Engineer: The target is Immunity protein 53 from Eubacteriales: MKDTKTEFYQAVSCGQEIEFSYNGKHYFESRDSNNDWYIYCEESKEKQRFISSNELLLHAKFADKNINDIWEDIIIDYIL

The starting nanobody, numbered sequentially along its chain, is: EVQLQASGGGLVQAGGSLRLSCAASRSIANFFILGWYRQAPGKQRELVASIIDGDIEVYPDSVKGRFAISRDNAENTVYLQMNSLKPEDTAVYYCNTELYSGEEFWGQGTQVTVSS

Backbone model:
């Protein structure tokens, strides 16, 4: 079974869009351009923006926790 | 600062194989991303393969099952094994790294040409 981190990394690096959940909140990952990637929180209506997919994978945060510290709590809902 | 040198490109017949090398000027053991990209004339640069966060390998569907990324930490070298090559794999291939600091480095490209 593919773990959440591997599936997330694969999808983002290959330009796919992801809907996922963390701590009861719903998020959408996508991009507006090759140099403008974002994660949108449905509940707060806020976006985190990154200049590349690599920067998203390295620096994305949820509250004050880095995404790479919380993989066991992330649930991927759909990869588009 | 990291300097990268890509090599191993060339002309190969369709169905053939080629191995690209990317030599780094320092240890590659602790890079966040070790990757290969390619760019064909008139197209945007695209990911071909990467190793992320130490050991997670990523491949787009266009090369999955045909290409394999690997590394030799003792020689500070990243490899791309390309099998079952097709004319559409013709491109300039670039290696790249990203450190956990967020610093990114690119090598010079190496031309791969696949004849039918």
């Amino acid at each position: 079974m593919k773990d959440t981190k591997t599936e997330f990394y694969q999808a983002v690096s290959c330009g796919q869009e992801i809907e996922f959940s963390y701590n009861g909140k719903h998020y959408f990952e996508s991009r507006d351009s090759n140099n403008d990637w974002y994660i949108y929180c449905e509940e707060s209506k806020e976006k985190q923006r990154f200049i590349s997919s690599n920067e998203l994978l390295l620096h994305a945060k949820f509250a004050d926790k880095n995404i790479n510290d919380i993989w066991e709590d992330i649930i991927i809902d759909y990869i588009l | 600062e990291v300097q990268l040198q890509a090599s191993g490109g060339g002309l190969v017949q369709a169905g053939g194989s080629l191995r690209l090398s990317c030599a780094a000027s320092r240890s590659i053991a602790n890079f966040f991303i070790l990757g290969w990209y390619r760019q064909a004339p008139g197209k945007q640069r695209e990911l071909v393969a990467s190793i992320i966060d130490g050991d997670i390998e990523v491949y787009p569907d266009s090369v999955k099952g045909r290409f394999a990324i690997s590394r030799d930490n003792a020689e500070n070298t990243v490899y791309l094994q390309m099998n079952s090559l097709k004319p559409e794999d013709t491109a300039v291939y670039y290696c790249n790294t990203e450190l956990y600091s967020g610093e990114e480095f690119w090598g010079q490209g190496t031309q791969v040409t696949v004849s039918s």

How does it sit?

Analyst: Mostly against helices. In CDR2, I52, D53, I56 and V58 gather around target Y9, with D53 forming a salt bridge to target K5. In CDR1, F32 rests on target L57 and L58, and I33 on target N54, which also hydrogen-bonds to E98 of CDR3. Framework L47 touches target S13, and Q44 hydrogen-bonds to target loop residue N34. All structures and outcomes here come from computer prediction, not an assay.

Engineer: If I52Y/Y59L were built, would it bind better than the start?

Analyst: Probably not; it is predicted to fall short. Originally I52 lies against target Y9 and the Y59 backbone hydrogen-bonds to target Q10. The variant has no reliable placement, so crowding by the larger tyrosine is only a guess.

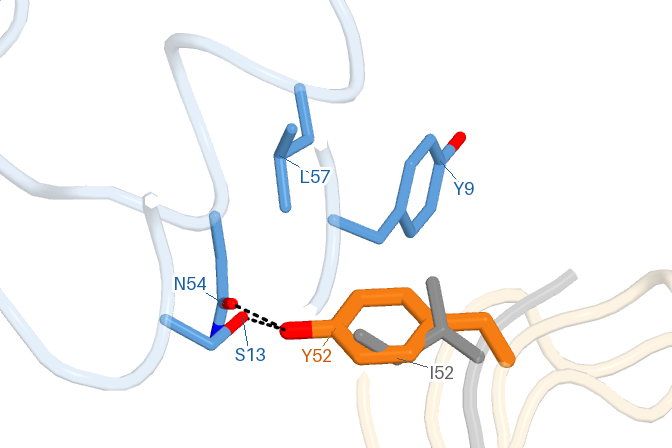
I52Y near target Y9, with the old side chain gray, the new one orange and target residues blue. Here and below, any dashes link polar atoms that lie close in one sampled model; some don't hold up in repeat predictions, and the text doesn't count them.

Engineer: Does F32S/G102D sacrifice binding strength?

Analyst: Yes, a great deal in the prediction, and no dependable pose emerges. Serine would remove the ring covering target L57 and L58, while aspartate at CDR3 position 102 would bring negative charge near target E55. Either could hurt.

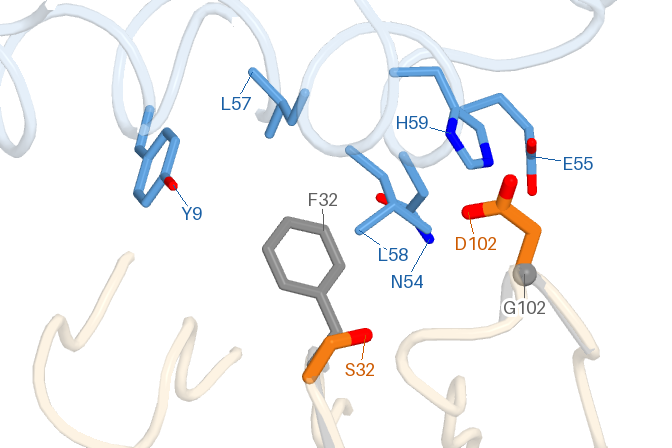
F32S/G102D laid onto the earlier pose, near target E55, L57, L58 and H59.

Engineer: Would Y59R/E98L be a gain or a loss?

Analyst: A predicted gain, making it the current lead. Binder E98 hydrogen-bonds to target N54 but sits near the like-charged E55. Leucine instead packs against target N54 and L58, plausibly trading repulsion for nonpolar contact. R59 keeps the backbone bond to target Q10. Framework Y37 also gains a hydrogen bond to target N54, and binder P60 meets target C14. The two substitutions share the credit.

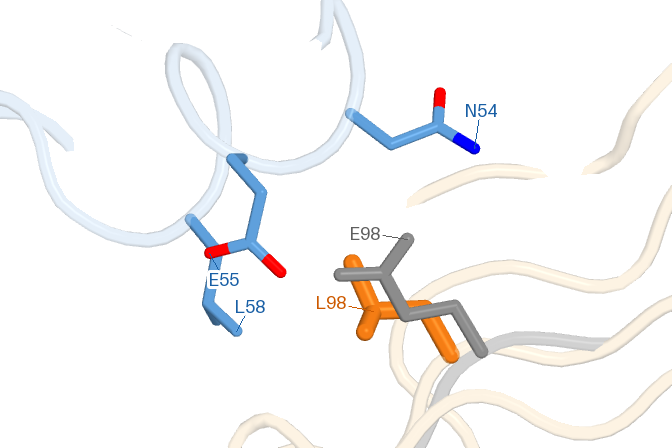
E98L beside target N54, E55 and L58.

Engineer: Before I order F32Y/I33V, does it hurt binding?

Analyst: Yes, predicted binding suffers badly. Both alter CDR1, adding a hydroxyl to the ring on the target's leucines and shortening the side chain on target N54. Without a trustworthy pose, I can't separate their effects.

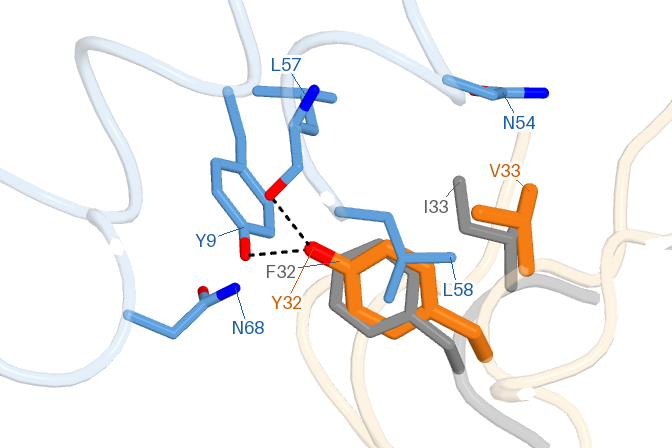
F32Y/I33V near target N54, L57 and L58.

Engineer: Would F32W/L98F beat the current lead?

Analyst: Probably not; it is predicted to fall far short, with no settled pose. Binder F32 and L98 both contact target L58, so enlarging them together may overfill that space.

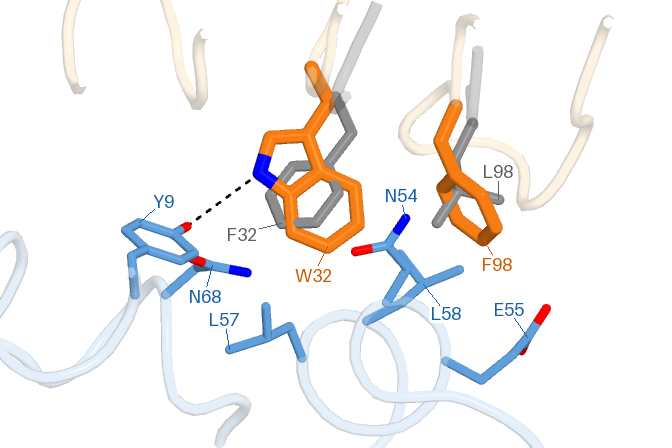
F32W/L98F around target N54, L57 and L58.

Engineer: Does Y100L/G102K cost binding strength?

Analyst: Yes, the computed cost is large. In CDR3, Y100 grazes target L58, whereas leucine makes no lasting contact. Lysine packs against target H59, which glycine only brushes, but binder Y37 loses its bond to target N54. The new contact apparently cannot compensate.

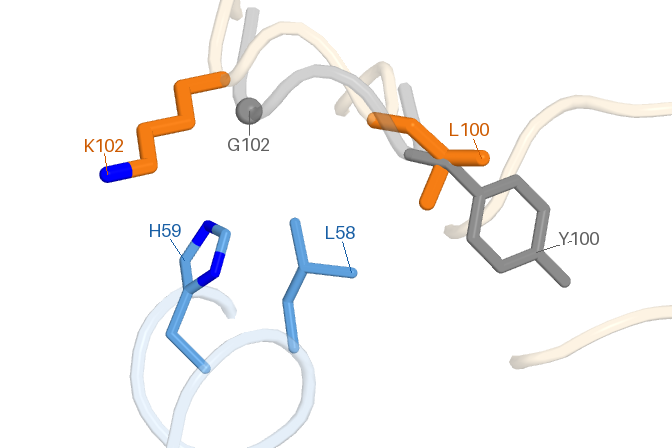
Y100L/G102K near target L58 and H59.

Engineer: Is I33V/Y100R a gain or a loss?

Analyst: A predicted gain, and both carry forward. Valine still sits against target N54, arginine skims target L58 as tyrosine does, and binder P60 leaves target C14. These contacts don't explain the improvement. Still, I33V is evidently tolerable here, which casts suspicion on F32Y in their earlier pairing.

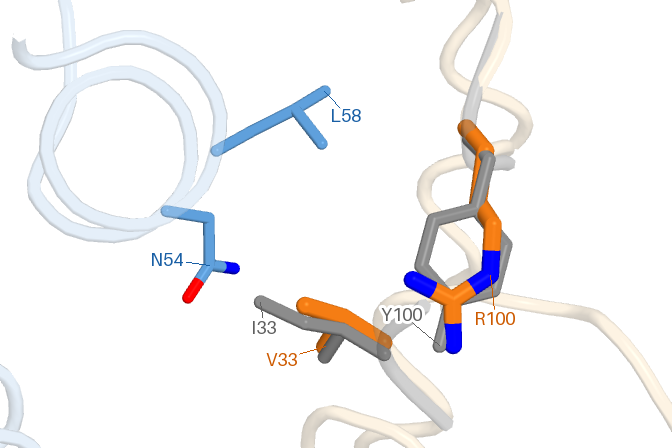
I33V/Y100R near target N54 and L58.

Engineer: Before F32Y/L98Y goes on the order sheet, does it hurt?

Analyst: Yes, severely in the model. Y32 hydrogen-bonds to target Y9 and keeps target L58, but loses L57. Y98 stays on target N54, giving up L58 for packing and a hydrogen bond with E55. Binder V33 and Y37 lose target N54, and binder V58 loses target Y9. The new bonds seem a poor exchange.

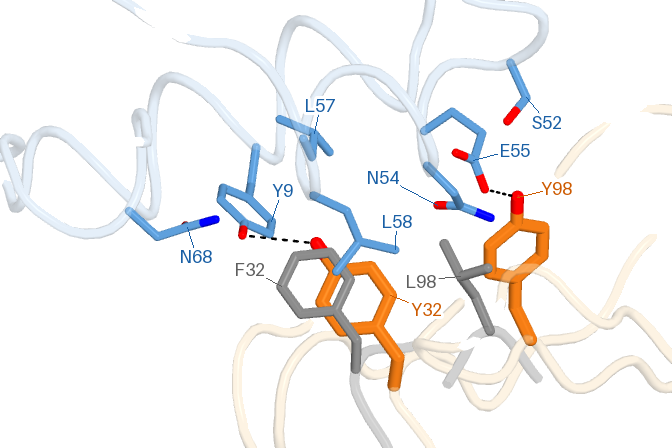
F32Y/L98Y among target Y9, N54, E55, L57 and L58.

Engineer: Would F32Y/R100Q outdo the current lead?

Analyst: Probably not; the prediction puts it far behind. Glutamine, like arginine, hardly reaches target L58. Y32 again trades target L57 for a bond to Y9, and binder Y37 loses target N54. The hydroxyl may draw the ring off its nonpolar seat, though the lost charge could also matter.

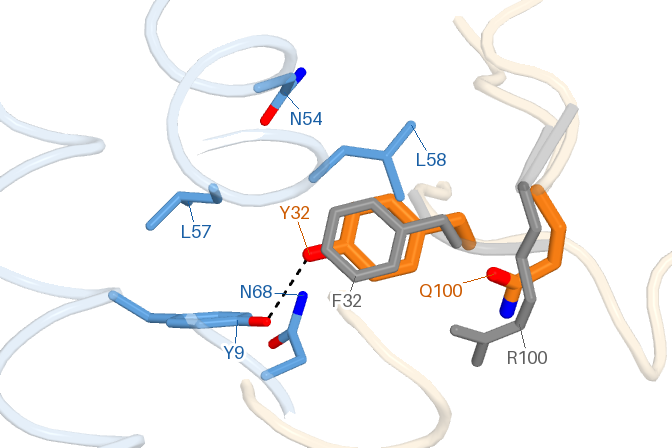
F32Y/R100Q near target Y9, L57 and L58.

Engineer: Does F32Q/L99Q give up binding strength?

Analyst: Yes, the predicted drop is steep, and the pose is unresolved. L99 in CDR3 only brushes target L58, so I suspect position 32 more: a polar amide is a poor cover for two leucines.

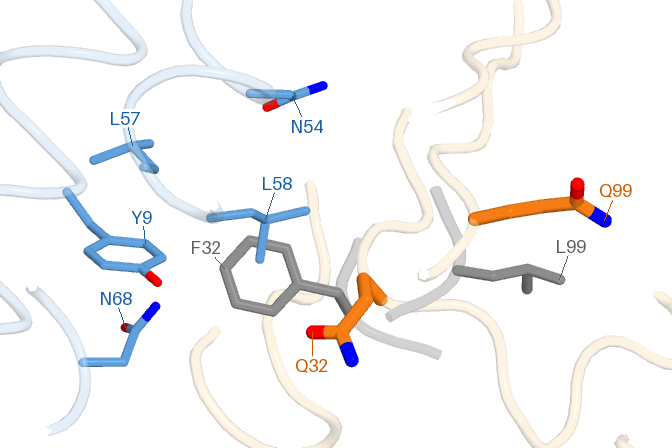
F32Q/L99Q near target L57 and L58.

Engineer: And D53F/L98A, gain or loss?

Analyst: A large predicted loss. Phenylalanine still packs against target K5 and Y9 but cannot form the salt bridge. Alanine keeps target L58 and loses N54. The binder shifts: Y37 moves from target N54 to S52 and V33 picks up target L58, while F32 leaves target L57 and L47 leaves target S13. Weakening two anchors may let it slide.

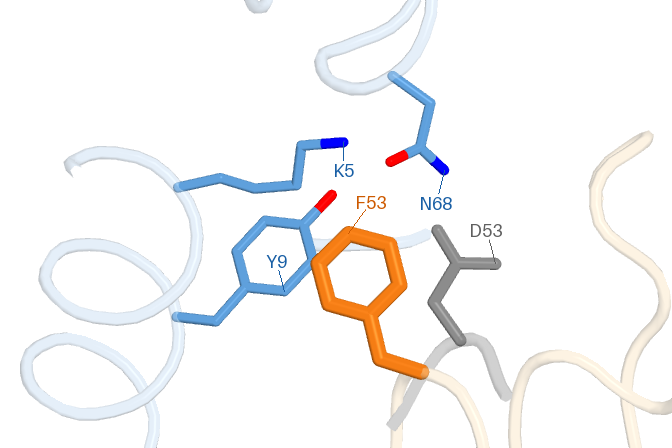
D53F beside target K5 and Y9.

Engineer: Before I order F32W/V58T, does it harm binding?

Analyst: Yes, predicted binding suffers greatly, with no credible pose. Tryptophan may fit the target's leucines poorly, and threonine adds polarity where binder V58 packs against target Y9, Q10 and S13.

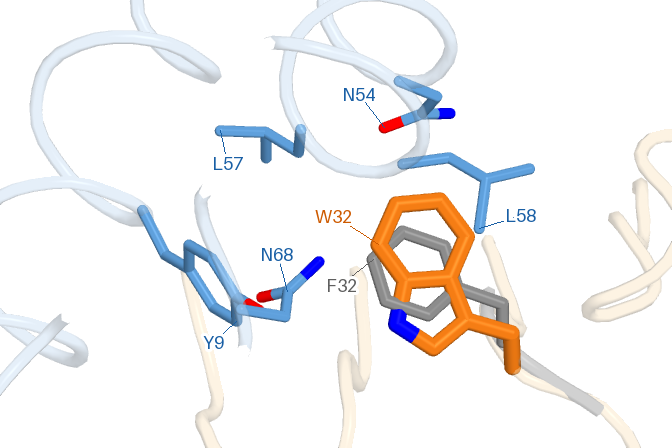
F32W laid onto the earlier pose, near target L57 and L58.

Engineer: Assuming D53G/L98I were built, would it beat the current lead?

Analyst: Probably not; it is predicted to trail badly and has no clear placement. Glycine removes the side chain that pairs with target K5, and isoleucine branches closer to the backbone, perhaps spoiling the fit on target N54 and L58.

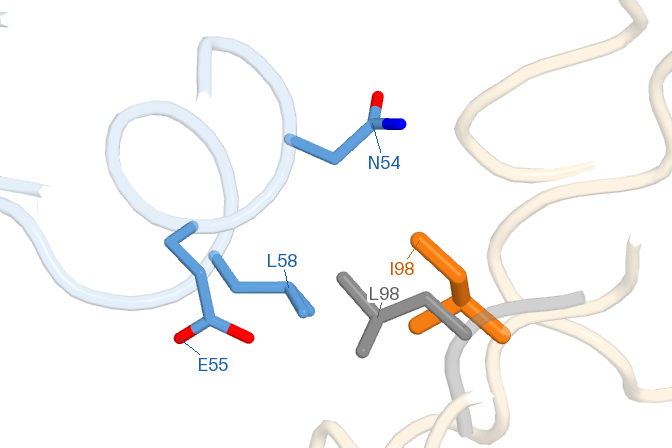
L98I near target N54, E55 and L58.

Engineer: Does F32Y/R59T sacrifice strength?

Analyst: Yes, heavily in the prediction. Y32 packs and hydrogen-bonds with target Y9, keeping L58 but again losing L57. T59 just grazes target C14, the backbone bond to target Q10 passes to binder E57, and binder V58 loses target Y9. That suggests CDR2 sits less snugly.

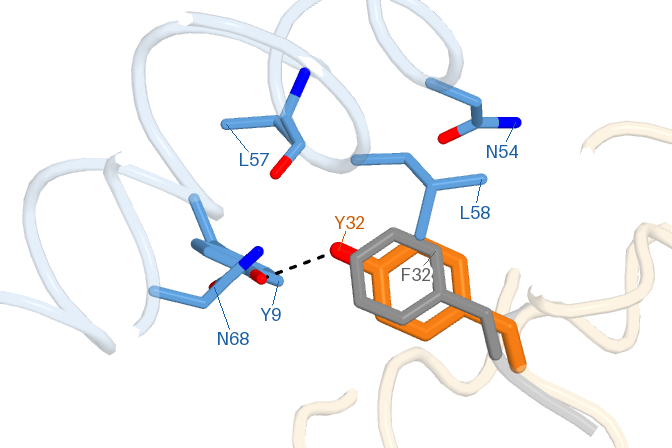
F32Y near target Y9, L57 and L58.

Engineer: Would F32M/L98Y be a gain or a loss?

Analyst: A large computed loss, without a dependable pose. Methionine is nonpolar but lacks phenylalanine's flat, rigid face, and tyrosine is bulkier and more polar than leucine. Either might disturb the packing around target L58.

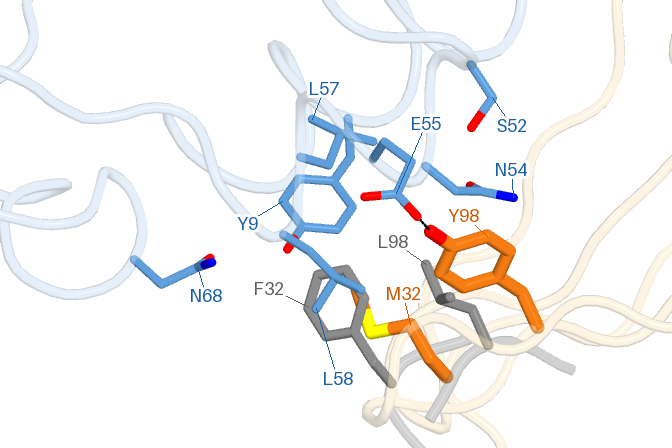
F32M/L98Y around target N54, L57 and L58.

Engineer: Before I order V58I/G102A, does it hurt?

Analyst: Yes, predicted binding suffers. Isoleucine keeps valine's contacts with target Y9, Q10 and S13, and alanine, like glycine, skirts target E55, L58 and H59. The contacts leave the decline unexplained.

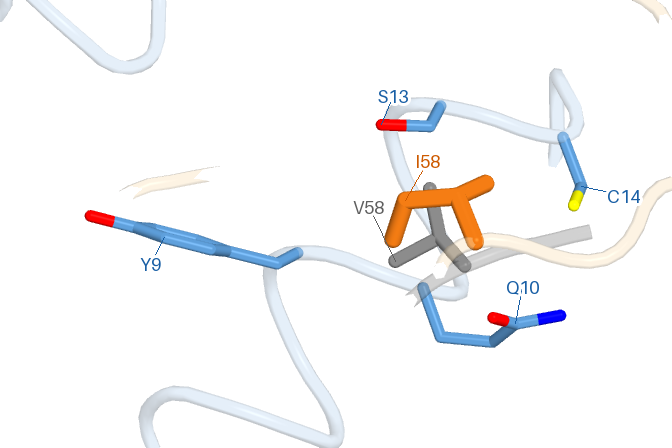
V58I beside target Y9, Q10, S13 and C14.

Engineer: Would E57T/L99S bind better than the current lead?

Analyst: Most likely, yes; the prediction favors it, and both are kept. Binder position 57 in CDR2 only brushes target Q10 before and after, as position 99 does target L58. Removing a charge and a nonpolar side chain at the rim might help indirectly, but the contacts offer no explanation.

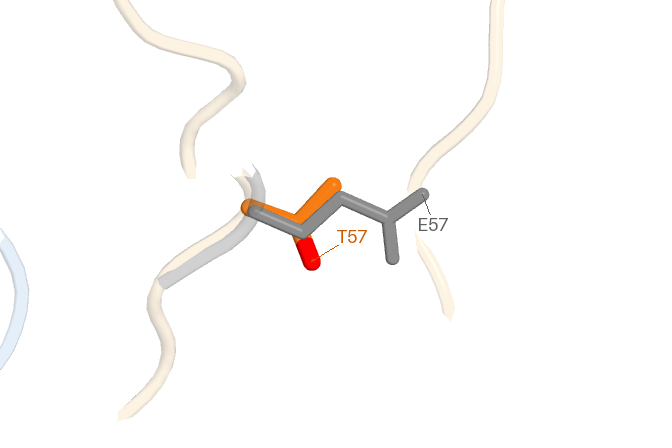
E57T, with no target residue close enough to be drawn.

Engineer: Which design comes out best overall?

Analyst: That last variant, carrying I33V/E57T/Y59R/E98L/L99S/Y100R: EVQLQASGGGLVQAGGSLRLSCAASRSIANFFVLGWYRQAPGKQRELVASIIDGDITVRPDSVKGRFAISRDNAENTVYLQMNSLKPEDTAVYYCNTLSRSGEEFWGQGTQVTVSS

It is predicted to bind far better than the start, with a confidently modelled interface.

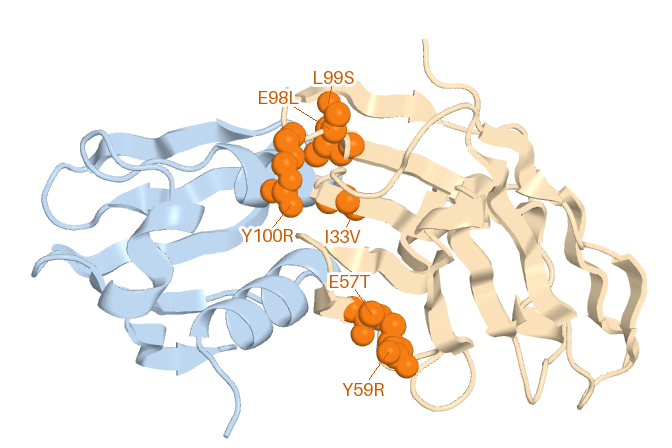
The whole final complex, target pale blue and binder pale orange, with side chains that differ from the start as orange spheres.

Engineer: What does this target want from a binder?

Analyst: The predictions favor nonpolar packing on two helical patches. On one, binder F32 covers target L57 and L58, L98 packs against target N54 and L58, and V33 and Y37 meet target N54, the tyrosine through a hydrogen bond. On the other, binder I52, I56 and V58 supply aliphatic side chains around target Y9, while D53 pairs with target K5 and hydrogen-bonds to Y9. Binder R59's backbone holds target Q10, with framework L47 on target S13 and Q44 on target N34.

They disfavor replacing binder F32, even with another aromatic, swapping L98 for something larger, smaller or differently branched, removing D53, or adding a side chain at G102. Negative charge near target E55 also looks unhelpful. The binder's rim positions 57, 99 and 100 leave more room for polar residues. Since every variant pairs two substitutions, each single-position preference remains an inference.